# Designing a nanobody against a DUF2007 protein

## The starting design

The target is a DUF2007 domain-containing protein from Alphaproteobacteria, possibly a single domain of it.

Target sequence: MKVIKKMHNQQEAKIIVGFLNANDVDAELLDGAMNSVLPVGTGVRIAVPDDQESKALSLLAEAENGGMASDA

Starting nanobody (VHH): QVQLVESGGGLVQAGGSLRLSCAVSGRTDSINYMGWFRQAPGKEREFVATISWGKRIALYADSVKGRFTISRDTAKNMVFLQMNSLKIEDTALYYCAVSQVSGLIGALRPENYDYWGQGTQVTVSS

Folding the sequences together gives this model.
Amino acid sequence: MKVIKKMHNQQEAKIIVGFLNANDVDAELLDGAMNSVLPVGTGVRIAVPDDQESKALSLLAEAENGGMASDA
Amino acid sequence: QVQLVESGGGLVQAGGSLRLSCAVSGRTDSINYMGWFRQAPGKEREFVATISWGKRIALYADSVKGRFTISRDTAKNMVFLQMNSLKIEDTALYYCAVSQVSGLIGALRPENYDYWGQGTQVTVSS
């Protein structure tokens, strides 16, 4: 598993994981550390299988530039 | 300026479906994301779904994933929200909004949306 993104907001991270999962990337949330009981707001990490890292980064880059290029 | 007009709200039984529409007019050349937010009485405005204007990137709140589908018609400057398997907790005033932000995270936040419609009421009864 490779960590591809770190965020503070868990609800926003779940949205991003859902986006990746809908595009056939097996993304998971890691709550700051393995089996951690860290407080809410400590930060979350989004991880993907090593062989899906390139696809995941490409999807995120495309989403980060969502309005910059037209599909029409 | 940009004007937004929502339609398609109404009363529906739990398990039912509704389709919301939002027509966008005015200066649309700077819009990057168009999305739906909702607000129930006594609660904060909540992200529902957003779609990129230039690309086919759709994002959904975890609570609506699998039940709601956002889509757009760029030729008509419209965005739609198909809501299936409606639940009582989906009851809210639904707002269409547009954003000039280009970033993914910014598109999830209502404070980054520049223009808003007046809202359309969706009421789900048991």

Every structure and binding outcome here is computed rather than measured. Numbering is sequential along each chain, not by an antibody scheme.

The binder's CDR1 and CDR2 meet the target's loop around G66 and the helix preceding it. Its CDR3 and framework residue F47 lie against the helix bearing target E12, I15 and I16. Each step applies its substitutions to the running best, initially this design.

## CDR2 and the other binding loops

Problem 1. In CDR2, K55 rests against target E62, G66 and A69, with a backbone hydrogen bond to G66. How would you describe the impact of K55R on binding?

Solution. Negligible, the prediction suggests. Arginine keeps E62 and A69 and trades the G66 interactions for a hydrogen bond to the target's M68 backbone. Either long, positive side chain seems to suit this spot. K55 stays.

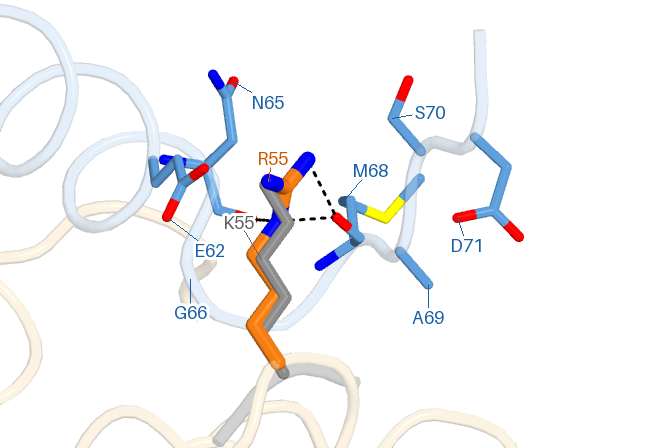
K55R near target E62, G66, M68 and A69, with the old side chain gray, the new one orange and target residues blue. Here and below, any dashes link polar atoms that lie close in one sampled model; the text goes by what most predictions agree on, which may be fewer bonds.

Problem 2. Y33 (CDR1) hydrogen-bonds to target A63's backbone and contacts G66, W53 (CDR2) grazes G66, and L108 (CDR3) lies against E12 and I15. Are Y33H, W53F and L108Y together likely to reinforce the interaction?

Solution. No, it is predicted to be undermined, and no reliable pose emerges. Histidine may fall short of A63, or tyrosine may crowd the helix, but their effects cannot be separated.

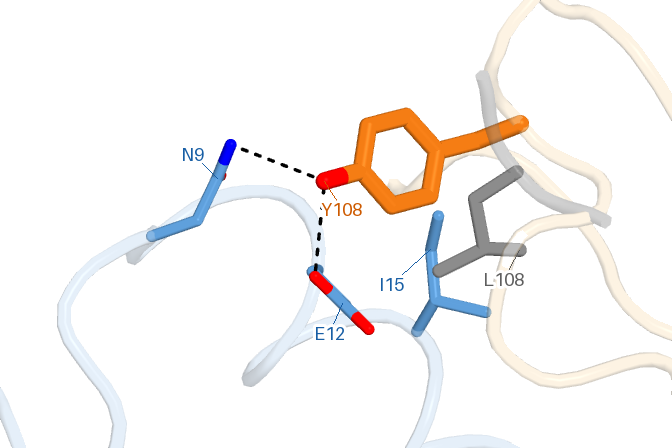
L108Y beside target N9, E12 and I15.

Problem 3. R56 in CDR2 has no lasting target contact. Is R56K an improvement or a regression over the running best?

Solution. Neither; it is predicted to perform on par. Lysine also stays off the target and preserves the charge, so probably little changes. R56 stays.

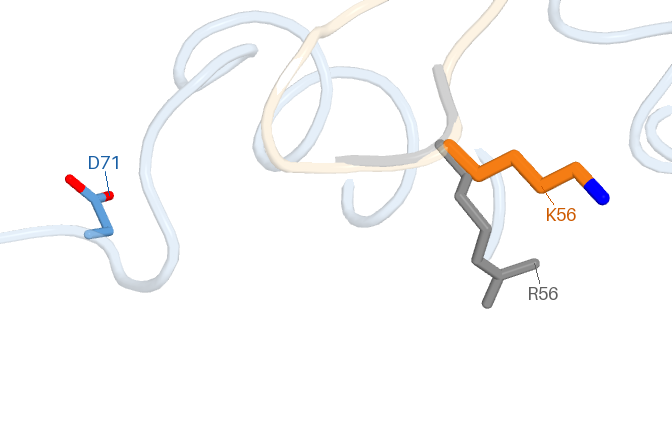
R56K with target D71.

Problem 4. N32 (CDR1) touches target G67, I57 (CDR2) sits against F19, E62 and A63, and L108 meets E12 and I15. Evaluate the joint effect of N32F, I57T and L108P on affinity.

Solution. Predicted affinity decreases sharply, and the binder's placement becomes uncertain. Threonine offers less nonpolar surface, proline restricts the backbone and phenylalanine adds bulk. Any could be responsible.

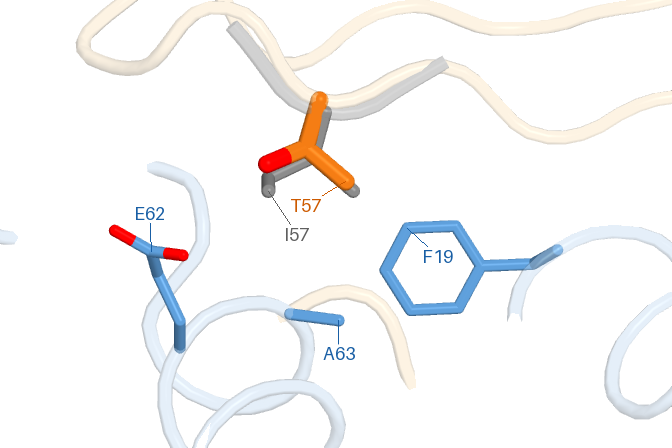
I57T near target F19, E62 and A63, with the variant laid onto the earlier design's pose.

Problem 5. The large ring of W53 only brushes target G66. Does W53A show enhanced affinity over the running best?

Solution. No, predicted affinity is comparable. Alanine grazes target G67, while binder S52 loses contact with G66 and I57 with E62. The ring apparently contributes little, though the starting design remains the running best.

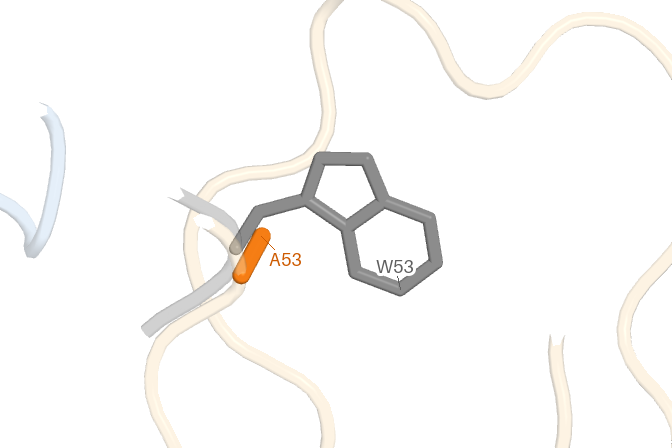
W53A, with no target residue close enough to draw.

## CDR3 along the helices

Problem 6. In CDR3, G103 skims target E64, while L104 nestles against I16 and A63 and hydrogen-bonds through its backbone to E64. R56 has no stable contact. How would R56K, G103L and L104V change engagement?

Solution. They weaken predicted engagement, leaving no dependable pose. R56K was neutral alone, so suspicion falls on the CDR3 pair: leucine may not fit in glycine's place, and valine has less reach than L104.

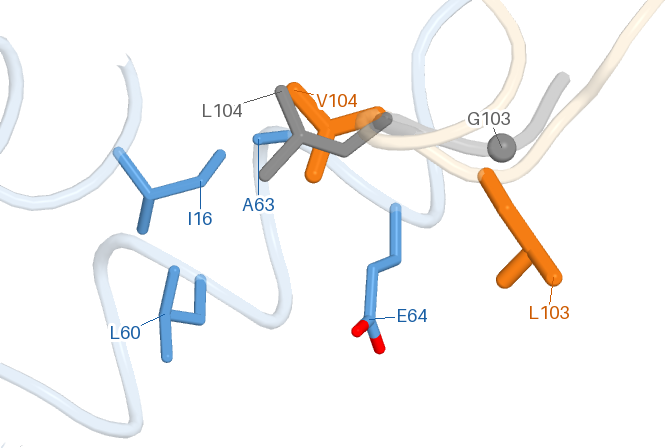
L104V and G103L near target I16, L60, A63 and E64.

Problem 7. L104 spans target I16 and A63, which belong to different helices. What impact would L104R alone have on binding?

Solution. A strongly negative one is predicted, with no convincing bound arrangement. A long, charged side chain probably suits this nonpolar patch poorly, even with target glutamates nearby. L104 stays.

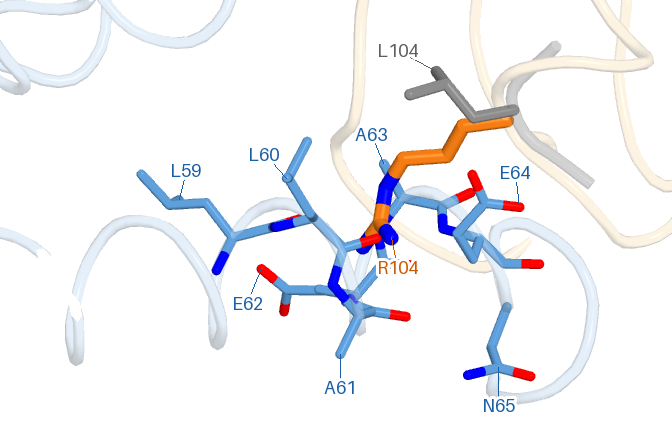
L104R near target L60, A63 and E64, with the variant laid onto the earlier design's pose.

Problem 8. S102 in CDR3 lightly touches target A63 through G66, and M68. Is S102P likely to reinforce the interaction?

Solution. Yes, the prediction has it reinforced. Proline itself only grazes E64 and N65. However, binder N32 swaps its packing against G67 for hydrogen bonds to the G66 and G67 backbone, and K55 gains one to E62's backbone. Proline may stiffen CDR3 and help the neighbouring loops settle. S102P joins the running best.

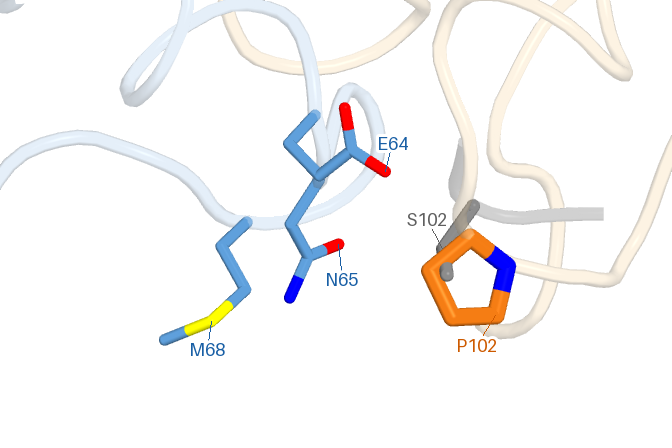
S102P beside target E64, N65 and M68.

## Around G66 and E12

Problem 9. S52 in CDR2 lies against target G66. Is S52A an improvement or a regression for binding?

Solution. A predicted improvement. Alanine keeps the G66 contact, while binder N32 loses its hydrogen bond to G67, so the contacts do not explain the gain. Perhaps a methyl group fits here better than a side chain with a hydroxyl to satisfy. S52A is carried forward alongside S102P.

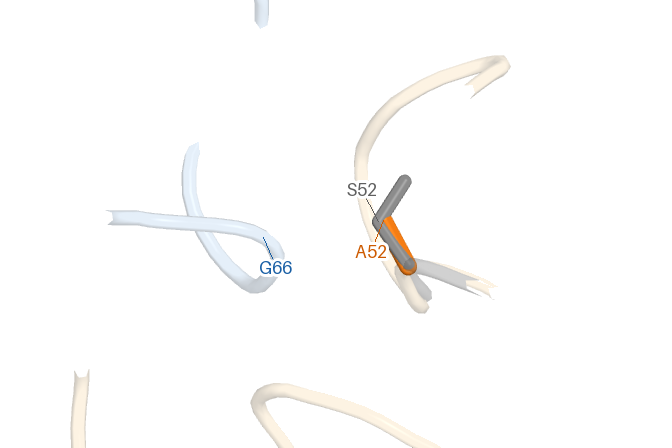
S52A next to target G66.

Problem 10. Y33 contacts target G66 and hydrogen-bonds to A63's backbone. Evaluate the effect of Y33W on affinity.

Solution. Computed affinity falls steeply. Tryptophan still meets G66, but the A63 bond disappears. Binder N32 shifts from G66 to G67, and both N32 and W53 lose hydrogen bonds to G66. The larger ring lacks tyrosine's hydroxyl and may displace the target's loop. Y33 stays.

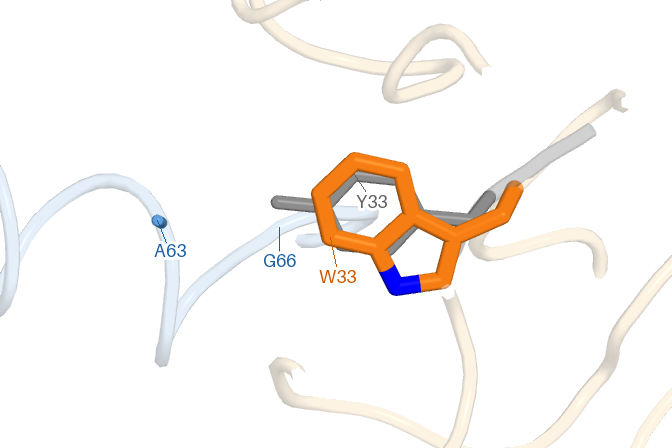
Y33W beside target A63 and G66.

Problem 11. R109 in CDR3 lies against target E12 and forms a salt bridge with it. Does R109F enhance affinity?

Solution. No, predicted affinity is greatly diminished, and no trustworthy pose is found. Phenylalanine cannot pair with glutamate's charge, which suggests the salt bridge anchors this end of the interface. R109 stays.

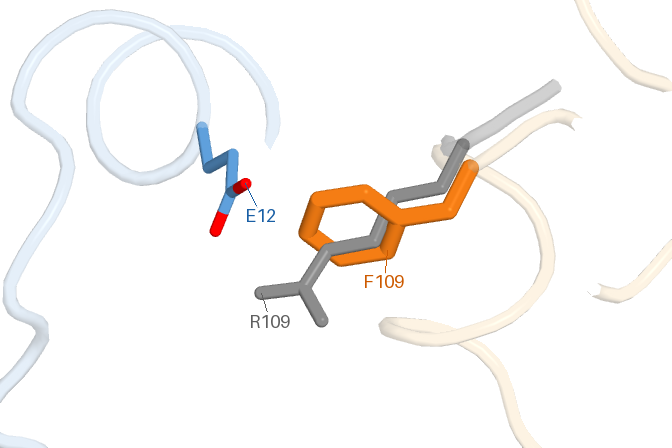
R109F beside target E12.

Problem 12. M34 in CDR1 and G106 and N112 in CDR3 make no persistent target contact. How would M34V, G106S and N112G together change engagement?

Solution. They strengthen it in the prediction. None of the new residues contacts the target consistently either, so the effect may come through loop shape or internal packing. No single substitution can be credited, and all three join the running best.

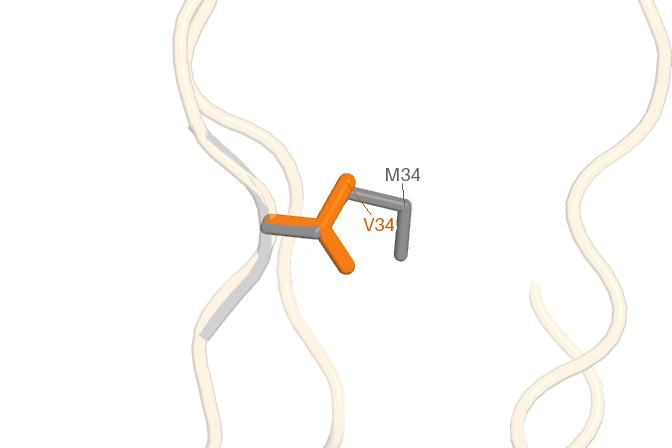
M34V, with no target residue near enough to show.

## Side chains facing the helices

Problem 13. I57 fits against target F19, E62 and A63. How would you describe the impact of I57W on binding?

Solution. Strongly negative, according to the prediction. Tryptophan keeps those neighbours and adds the target's L59, so lost contacts are not the explanation. Its rigid ring may be too bulky for the space. I57 stays.

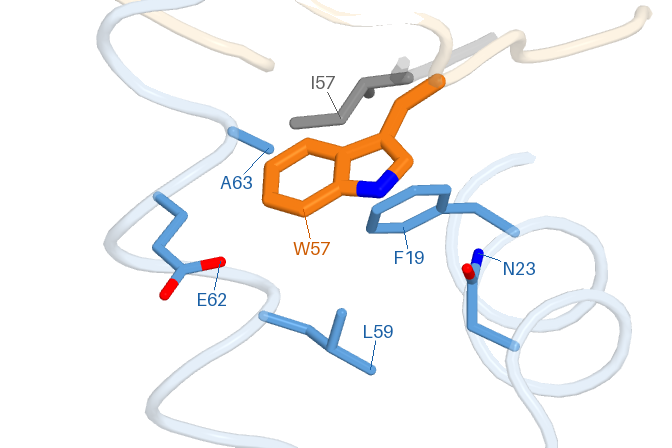
I57W among target F19, N23, L59, E62 and A63.

Problem 14. In the running best, I105 of CDR3 only skims target K5, M7, E12 and I16. Is I105L likely to reinforce the interaction?

Solution. No, predicted binding is left much as it is. Leucine brushes the same residues except K5. Such loose contact probably cannot distinguish two similar nonpolar shapes. I105 stays.

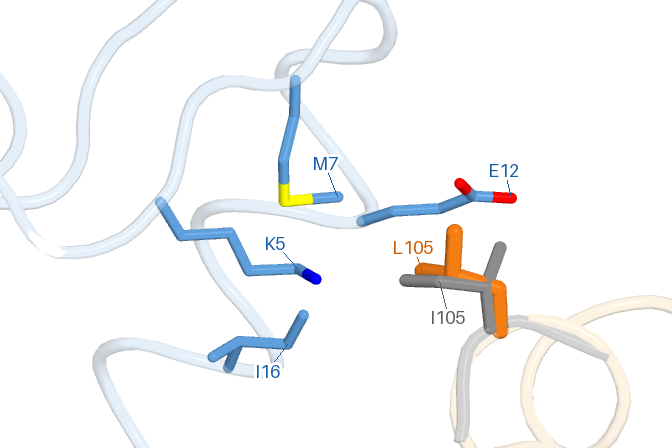
I105L near target K5, M7, E12 and I16.

Problem 15. Y33 reaches target A63's backbone with its hydroxyl while lying against G66. Is Y33T an improvement or a regression?

Solution. A large predicted regression. Threonine makes no lasting target contact, and binder N32, W53 and G54 lose their hydrogen bonds to G66. Binder L104 gains a backbone bond to A63 and I105 settles against I16 and E64, without compensating. Threonine has a hydroxyl but presumably lacks the reach.

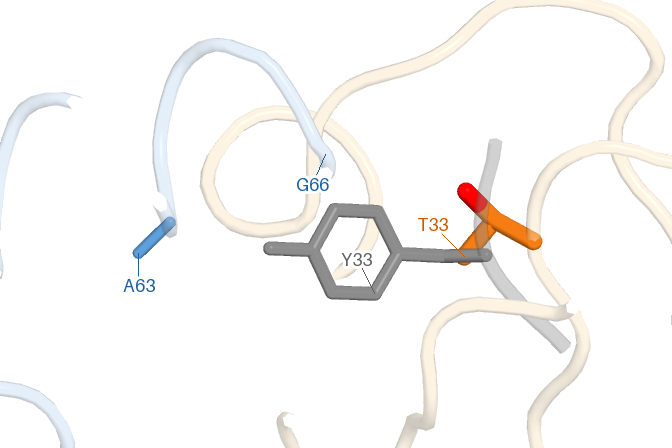
Y33T near target A63 and G66.

Problem 16. With Y33 still bridging target A63 and G66, evaluate the effect of Y33I on affinity.

Solution. Expected affinity decreases markedly. Isoleucine only grazes G66, and the A63 bond and the same G66 bonds vanish. New backbone bonds from binder G103 to G66 and L104 to A63, plus I105 meeting I16, do not make up for it. Nonpolar bulk alone seems insufficient.

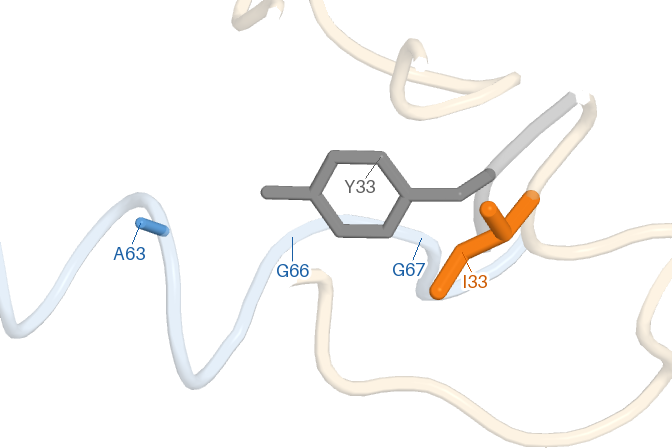
Y33I near target A63, G66 and G67.

Problem 17. Y33 keeps its A63 and G66 contacts in a running best that now includes M34V, G106S and N112G. Does Y33W enhance affinity in this setting?

Solution. No, predicted affinity is diminished, though less drastically than in step 10. Tryptophan contacts G66, but the A63 bond goes, as do the G66 bonds from binder N32, W53 and G54. Tyrosine's ring and terminal hydroxyl appear to be needed together, so Y33 stays.

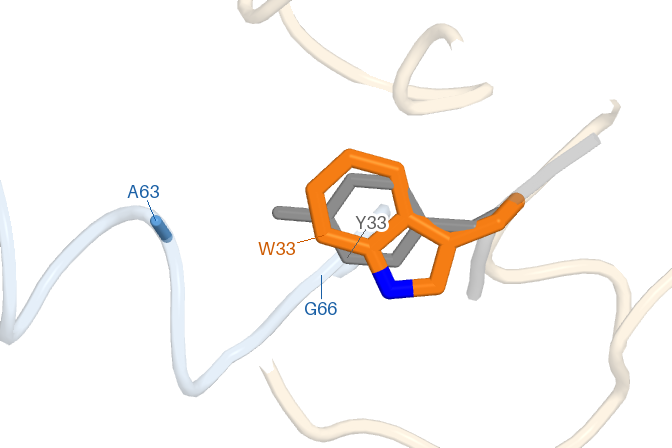
Y33W in the updated running best, beside target A63 and G66.

## The complete interface

The best design comes from step 12 and carries M34V, S52A, S102P, G106S and N112G. It is predicted to bind far better than the start, with a confidently modelled interface.

Final sequence: QVQLVESGGGLVQAGGSLRLSCAVSGRTDSINYVGWFRQAPGKEREFVATIAWGKRIALYADSVKGRFTISRDTAKNMVFLQMNSLKIEDTALYYCAVSQVPGLISALRPEGYDYWGQGTQVTVSS

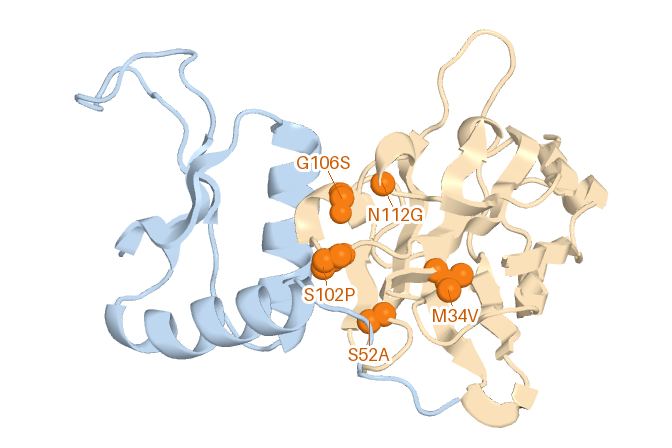
The whole final complex, with the target pale blue, the binder pale orange and side chains that differ from the start as orange spheres.

## What this target wants

The predictions favor a binder that grips the target's exposed backbone from E62 to G67. Tyrosine at binder position 33 bonds to A63 and seems to support the bonds from N32, W53 and G54 to G66. Small alanine at 52 and rigid proline at 102 are favored nearby, while lysine and arginine both serve at 55.

Against the helices, the predictions favor medium nonpolar side chains: binder I57 at target F19 and A63, and L104 at I16 and A63. Binder F47, L59 and L108 cover target I15, though none was varied alone. Binder R109 supplies the positive charge for target E12.

Positions 53, 56 and 105 tolerate the substitutions tried, and changes away from the contact surface can help. The predictions argue against replacing Y33, putting a bulky ring at 57, introducing arginine at 104 or giving up the salt bridge at 109.